# A nanobody against the helical face of an HPt domain

The target was an HPt domain-containing protein from Flavobacteriaceae. Its site was a mostly helical surface with a short loop, bearing both hydrophobic and charged side chains.

Target sequence: METPNLNYIKELSGGDLAFEQNILDVLKKEFPEEYSLFNKNFEKQDYNELANNVHKIKHKISILGFKKGLTLASKFEKDLKKGDTKLYKDFINILNKIHVYLVV

Starting nanobody: QWQLVESGGGLVQAGGSLRLSCTASGFTVSRNVMGWYRQTAGNEREWVAFIFIEGFTIYADSVKGRFTISRDNAKNTVYLQMNSLKPEDTAVYYCAARKRGRKDDSWGQGTPVTVSS

The predicted pose of the binder on its target:
């Protein structure tokens, strides 16, 4: 199954280590905040805000090399606008993989 | 071959807004990572914002919530909307393009921005 990686970031960076580090620093700072907010909004059942959360997080999912995970996140975002949470566990599994990956 | 022309800089009071433009020729902005850097005299350029090929955006902490990067693919142009400007935002602003799979940015000549208190 898909795992987070820097292959896409490295391709976009063309070997520019400073550029890679800048993107990685942003991911390490922003992702925990977005994950925490996601959990809070899920507990409150604020599905409109949750969909906005997922929209922001899916960009980080994509840049960390998930293709199927991006498709899942986009479907989850649409489902949330209808109040449908069936993809929650699958989405959380992706977030946990990213969380573990970014704790280096 | 790759050319980037910045415009829209100027003098503005703190709290004001400016919109910078970057028009590209020789390549397509939507097929490349586009970004903005800024530089004050005697310092290294610091990154400000990037827009990725998929349309995703990232911002440096110092500008997040105040600046917005966007692009208009029909005009082959990237924008930086700068709101709630502070004197610390005073710098020369450079548009940059990173061709997919290449090490180096292509740069414009820069557009100066001065924010007075």
């Amino acid at each position: 199954m898909e795992t987070p990686n820097l292959n896409y970031i490295k391709e976009l960076s063309g070997g520019d280590l400073a550029f890679e580090q800048n993107i990685l620093d942003v991911l390490k700072k922003e992702f925990p905040e977005e994950y925490s907010l996601f959990n809070k909004n899920f507990e409150k059942q604020d599905y409109n805000e949750l969909a906005n959360n997922v929209h922001k997080i899916k960009h980080k999912i994509s840049i960390l090399g998930f293709k199927k995970g991006l498709t899942l996140a986009s479907k989850f975002e649409k489902d949330l606008k209808k109040g449908d949470t069936k993809l929650y566990k699958d989405f959380i599994n992706i977030l946990n993989k990213i969380h573990v990956y970014l704790v280096v | 071959q790759w050319q980037l022309v910045e415009s829209g800089g100027g003098l503005v009071q703190a709290g004001g807004s400016l919109r910078l433009s970057c028009t590209a020729s020789g390549f397509t902005v939507s097929r490349n990572v586009m970004g903005w850097y800024r530089q004050t005299a005697g310092n290294e350029r610091e990154w400000v914002a990037f827009i990725f090929i998929e349309g995703f955006t990232i911002y440096a902490d110092s500008v997040k919530g105040r600046f917005t990067i966007s692009r208009d693919n029909a005009k082959n142009t990237v924008y930086l909307q700068m709101n709630s400007l502070k004197p610390e935002d005073t710098a020369v602003y450079y548009c940059a393009a990173r061709k997919r799979g290449r090490k180096d940015d292509s740069w414009g000549q820069g557009t100066p921005v001065t924010v007075s208190s």

None of these nanobodies was made or assayed, and all structures and binding effects were computed. Numbering runs sequentially along each chain, without an antibody scheme. Each mutant was built on, and compared with, the best design so far, called the reference.

## The CDR2 turn and the CDR3 loop

The first mutant was p.Glu54Asp/p.Arg102Tyr. Glu54 in CDR2 had leaned on and hydrogen-bonded to target Tyr8, while Arg102 in CDR3 grazed target Ser13 and Gly14. The pair greatly strengthened predicted binding, and this mutant became the reference. Asp54 hydrogen-bonded to target His59 instead, and binder Phe56 and Ile58 gained contacts with target Leu27 and Ile23, respectively. Tyr102 stayed peripheral, so the shorter acid seemed the likelier contributor, though it was not tested alone.

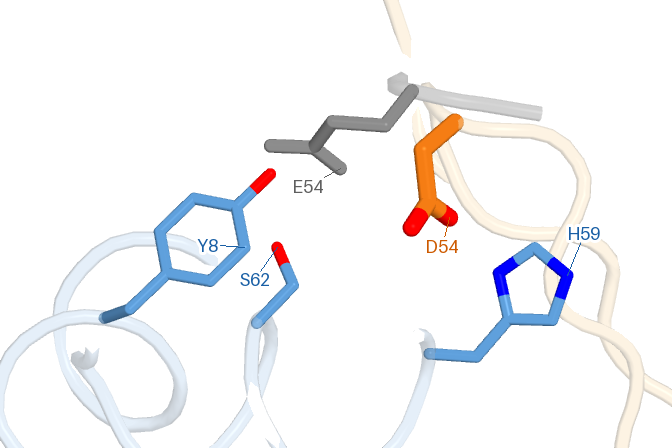
The p.Glu54Asp replacement beside target Tyr8, His59 and Ser62, with the old side chain gray, the new one orange and target residues blue. In every panel, a dashed line is a polar contact in that particular model; only those that persist from model to model count as bonds in the text.

In p.Arg98Tyr, the outgoing CDR3 arginine had made a salt bridge to target Asp16, a hydrogen bond to the Ser13 backbone and a contact with Phe19. Upon this replacement, the complex was predicted to form far less readily. Tyrosine still lay against Asp16 and Phe19 but made neither polar interaction, suggesting that packing could not substitute for a positive charge.

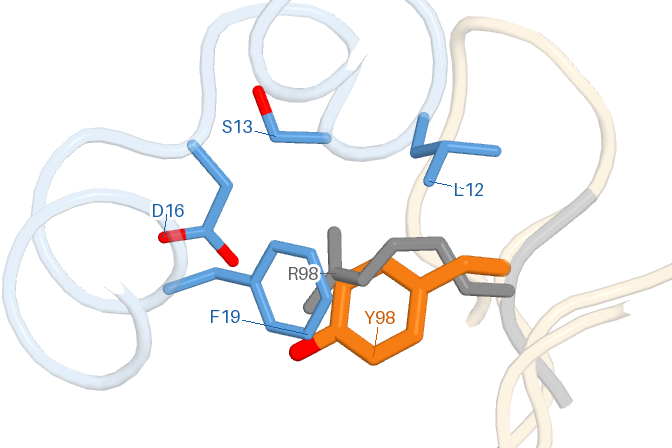
The p.Arg98Tyr replacement with target Leu12, Ser13, Asp16 and Phe19.

Next came p.Phe56Leu/p.Arg100Tyr. Phe56 in CDR2 had covered target Leu27, His59, Lys60 and Ile63, and Arg100 in CDR3 had formed a salt bridge with target Glu11. So altered, the nanobody was expected to bind much less readily. Leu56 reached only His59, while Tyr100 touched target Leu12 and offered Glu11 a hydrogen bond in place of the ion pair. Either the reduced packing or the missing charge could have been responsible.

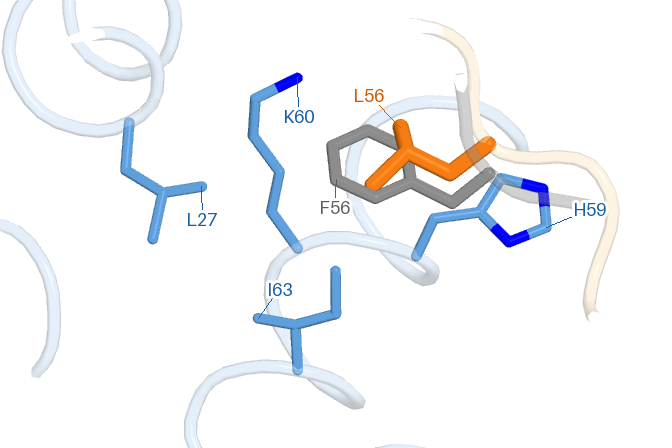
The p.Phe56Leu replacement with target Leu27, His59, Lys60 and Ile63.

The mutant p.Arg98Lys/p.Tyr102Arg changed the arginine engaging target Ser13, Asp16 and Phe19, and the tyrosine skimming target Leu12 through Gly14. Once both were introduced, the modelled interaction strengthened, and they were carried forward. Lys98 gave up the backbone hydrogen bond but kept the salt bridge and the Phe19 contact, while the restored Arg102 remained marginal. Binder Val33 now met target Phe19, and binder Ile53 met target Leu12. Closer hydrophobic packing may have outweighed a new approach of like charges, binder Asp105 and target Asp16.

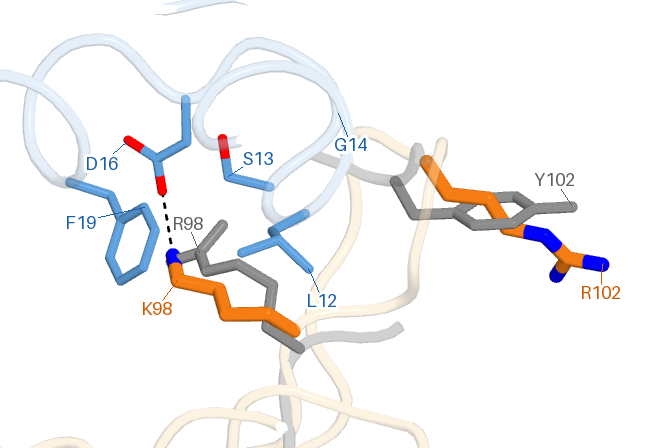
The p.Arg98Lys/p.Tyr102Arg pair with target Leu12, Ser13, Gly14, Asp16 and Phe19.

## The hydrophobic face and its neighboring loop

The replacement p.Ile58Arg changed a CDR2 residue that had rested on target Ile23 and Val26. Predicted affinity stood far below that of the reference. The mutant could not be placed reliably, so its contacts were uncertain, but a long, charged side chain would plausibly fit poorly against two aliphatic ones.

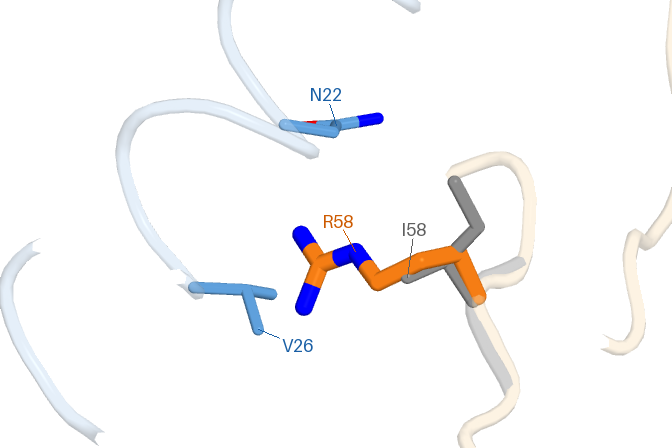
The p.Ile58Arg replacement near target Asn22 and Val26, with the old binder superimposed on the new pose.

In p.Lys98Arg/p.Lys103Arg, both replacements fell in CDR3. Lys98 had engaged target Asp16 and Phe19, whereas Lys103 only brushed target Ser13 and Gly14. This sequence was computed to bind more loosely. Arg98 recovered the Ser13 backbone bond and Arg103 touched Asp16, but binder Val33 lost target Phe19 and binder Ile53 lost target Leu12. The bulkier side chains may have disturbed that packing.

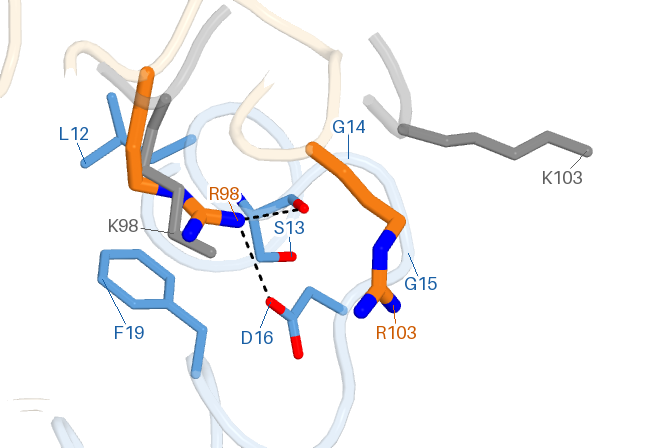
The p.Lys98Arg/p.Lys103Arg pair with target Leu12 through Asp16, and Phe19.

Two CDR2 rings changed in p.Phe50Tyr/p.Phe56Gly. Phe50 had sat against target Phe19, and Phe56 against target His59, Lys60 and Ile63. Together the replacements left predicted binding about unchanged, and the reference was retained. Tyr50 kept Phe19, added target Ile23 and hydrogen-bonded to target Asn22. Gly56 scarcely reached His59, and binder Asp54 lost its bond to that histidine. Gains at one position may have offset losses at the other.

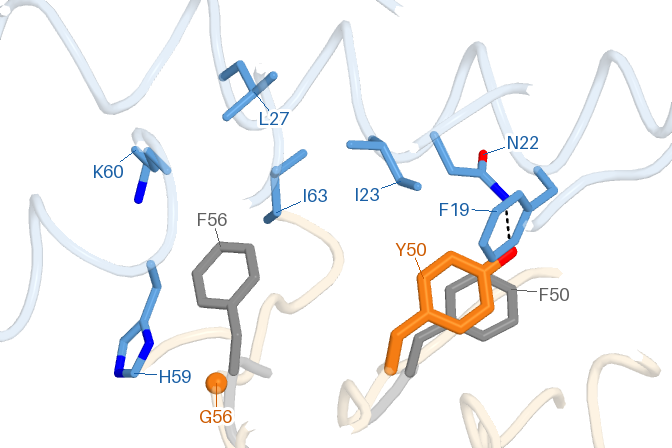
The p.Phe50Tyr/p.Phe56Gly pair with target Phe19, Asn22, Ile23, His59, Lys60 and Ile63.

The mutant p.Phe50Met/p.Phe56Thr replaced the same rings, one facing target Phe19 and the other the helix bearing target His59. With these replacements, the complex was expected to form far less readily. No dependable binding geometry emerged. Perhaps losing the ring at 56 was tolerable only with a suitable aromatic at 50, which flexible methionine could not imitate.

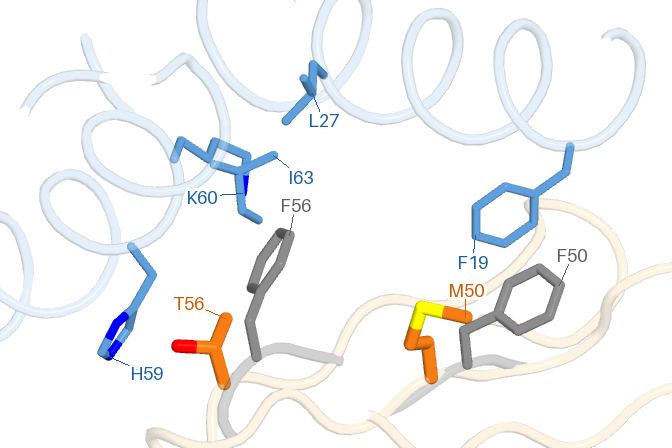
The p.Phe50Met/p.Phe56Thr pair with target Phe19, Leu27, His59, Lys60 and Ile63.

## CDR2 packing and the acidic rim

Before p.Asp54Glu/p.Lys103Arg, Asp54 had hydrogen-bonded to target His59, and Lys103 had lain just within reach of target Ser13 and Gly14. Carrying this pair, the nanobody was predicted to bind less readily. Glu54 turned back to target Tyr8, Arg103 settled against Gly14, and binder Arg100 lost its packing against target Glu11. This fitted a preference for the shorter acid, although Arg103 had also appeared in an earlier unfavorable pair.

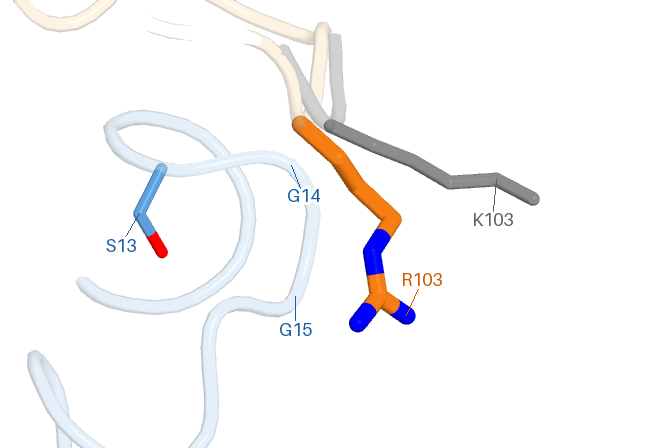
The p.Lys103Arg replacement with target Ser13, Gly14 and Gly15.

The replacement p.Ile53Leu moved the branch point of a CDR2 side chain that touched target Leu12. Once it was introduced, the computed interaction strengthened, making this mutant the reference. Leu53 kept the same partner, and Trp47 in the binder's framework gained a hydrogen bond to target Asn22. Leucine's shape may have let the surfaces settle together better, though its own contacts did not explain the gain.

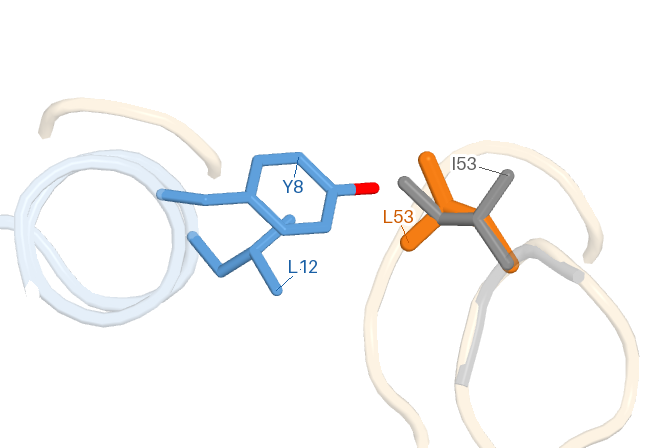
The p.Ile53Leu replacement with target Tyr8 and Leu12.

Both positions in p.Lys98Arg/p.Asp105Ser faced target Asp16. Lys98 had paired with it while touching target Phe19, and Asp105 in CDR3 had held a like charge nearby. Predicted affinity stood roughly level with that of the reference, which was kept. Arg98 retained the salt bridge and bonded to the target's Ser13 backbone, while Ser105 made no lasting contact. Either the repulsion had mattered little, or relieving it balanced a cost of arginine.

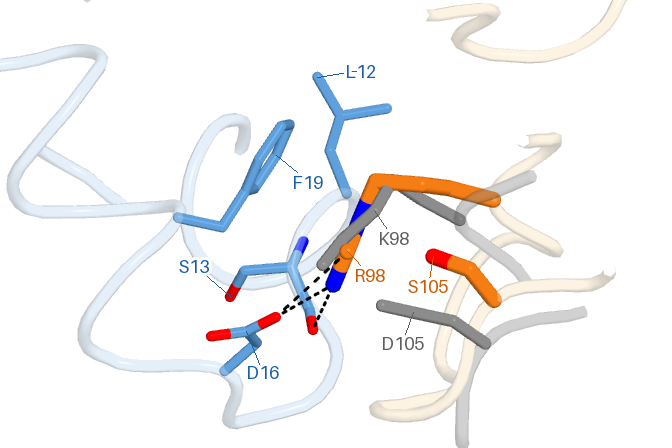
The p.Lys98Arg/p.Asp105Ser pair with target Leu12, Ser13, Asp16 and Phe19.

In p.Phe52Ile, the original CDR2 ring had contacted target Leu12, Phe19, Ile23 and Ile63. The sequence containing isoleucine bound more loosely in the prediction. Of those four partners only Ile63 remained, so the smaller side chain apparently could not span the hydrophobic patch.

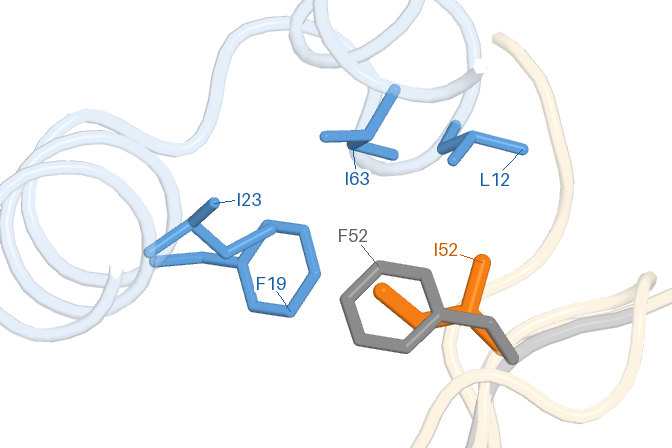
The p.Phe52Ile replacement with target Leu12, Phe19, Ile23 and Ile63.

The mutant p.Asp54Glu/p.Asp105Pro replaced one aspartate bonded to target His59 and another lying near target Asp16. Upon these changes, the modelled complex formed less readily. Glu54 again bonded to target Tyr8, and Pro105 found no steady partner. Although CDR3 gained hydrogen bonds to the target backbone at Ser13 and Gly14, binder Gly101 lost its backbone bond to target Glu11, and binder Trp47 its bond to target Asn22. The longer acid, a loop constrained by proline, or both could have been at fault.

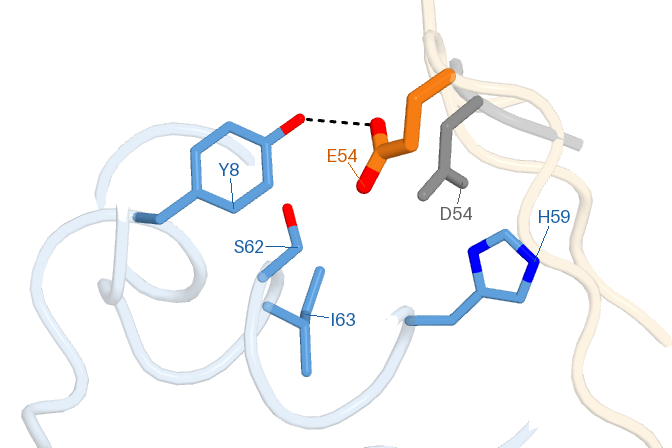
The p.Asp54Glu replacement with target Tyr8, His59, Ser62 and Ile63.

## Along the target's N-terminal helix

In p.Asp54Glu/p.Arg100Pro, the outgoing residues had supplied the hydrogen bond to target His59 and the salt bridge to target Glu11. The nanobody was now predicted to bind far less readily. Glu54 switched to target Tyr8, and Pro100 merely grazed target Glu11 and Leu12. The penalty exceeded those of the other Glu54 mutants, pointing to an added cost from the lost charge or proline's rigidity.

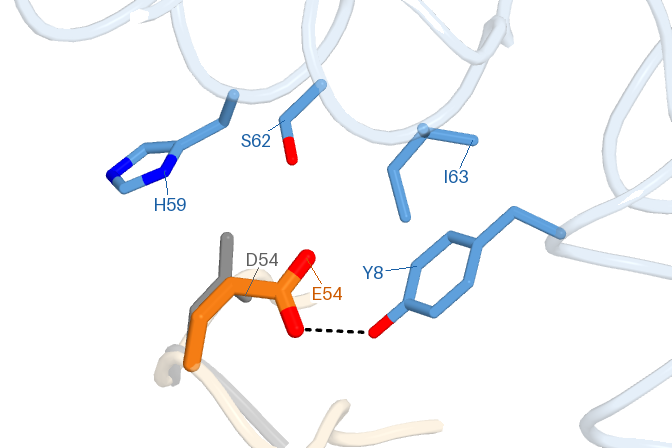
The p.Asp54Glu replacement in this mutant, beside target Tyr8, His59, Ser62 and Ile63.

The pair p.Lys98Val/p.Arg100Tyr replaced the salt-bridge partners of target Asp16 and Glu11, respectively. Once it was introduced, the computed interaction weakened sharply. Val98 touched target Ser13 and Phe19, Tyr100 held no stable contact, and binder Gly101 lost its backbone bond to Glu11. Leaving both acids without those partners was the likeliest explanation.

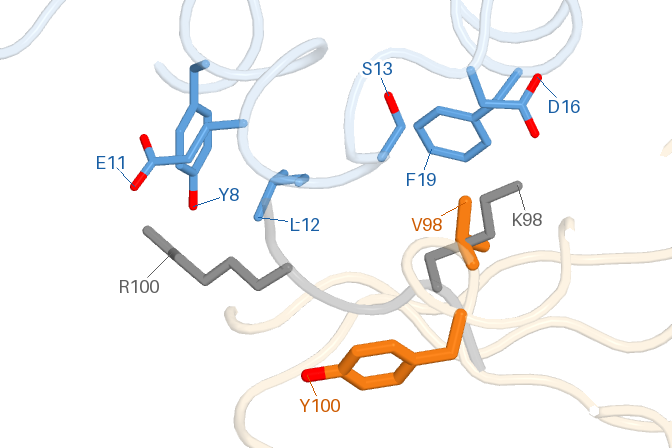
The p.Lys98Val/p.Arg100Tyr pair with target Tyr8, Glu11, Leu12, Ser13, Asp16 and Phe19.

With p.Leu53Phe, a ring replaced the leucine resting on target Leu12. Predicted affinity stood far below that of the reference. Phe53 lay against target Tyr8 instead, suggesting that it was too bulky for the space that leucine and isoleucine had both occupied.

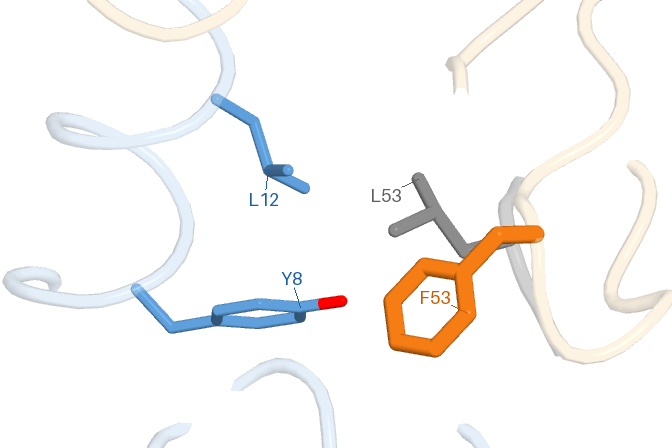
The p.Leu53Phe replacement with target Tyr8 and Leu12.

## The whole interface

The best design of the series carried p.Ile53Leu/p.Glu54Asp/p.Arg98Lys. Its predicted binding was far better than that of the starting nanobody, and its interface was modelled with confidence.

Its sequence: QWQLVESGGGLVQAGGSLRLSCTASGFTVSRNVMGWYRQTAGNEREWVAFIFLDGFTIYADSVKGRFTISRDNAKNTVYLQMNSLKPEDTAVYYCAAKKRGRKDDSWGQGTPVTVSS

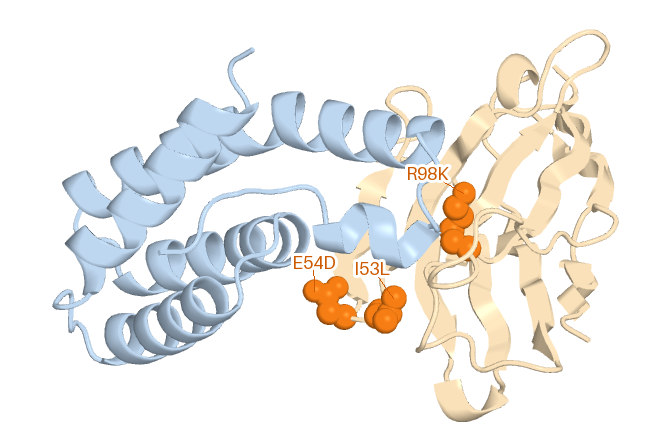
The whole final complex, with the target pale blue, the binder pale orange and side chains that differ from the start as orange spheres.

The predictions favored a hydrophobic center built from binder CDR2. Phe52 spanned target Leu12, Phe19, Ile23 and Ile63, Ile58 covered target Ile23 and Val26, and leucine at 53 suited target Leu12 better than isoleucine did. Rings at binder positions 50 and 56 extended this surface, although the latter was dispensable alongside Tyr50. At binder position 54, aspartate directed toward target His59 was consistently preferred to glutamate, though always in paired replacements.

Around that center, the predictions favored complementary charges: lysine, or possibly arginine, at binder position 98 for target Asp16, and arginine at 100 for target Glu11. Framework Asp61 and Lys64 paired with target Lys29 and Glu30 but were never varied. The changes to avoid, by these predictions, were neutral residues at 98 or 100, arginine at 58, a smaller aliphatic at 52, phenylalanine at 53, and losing both rings at 50 and 56.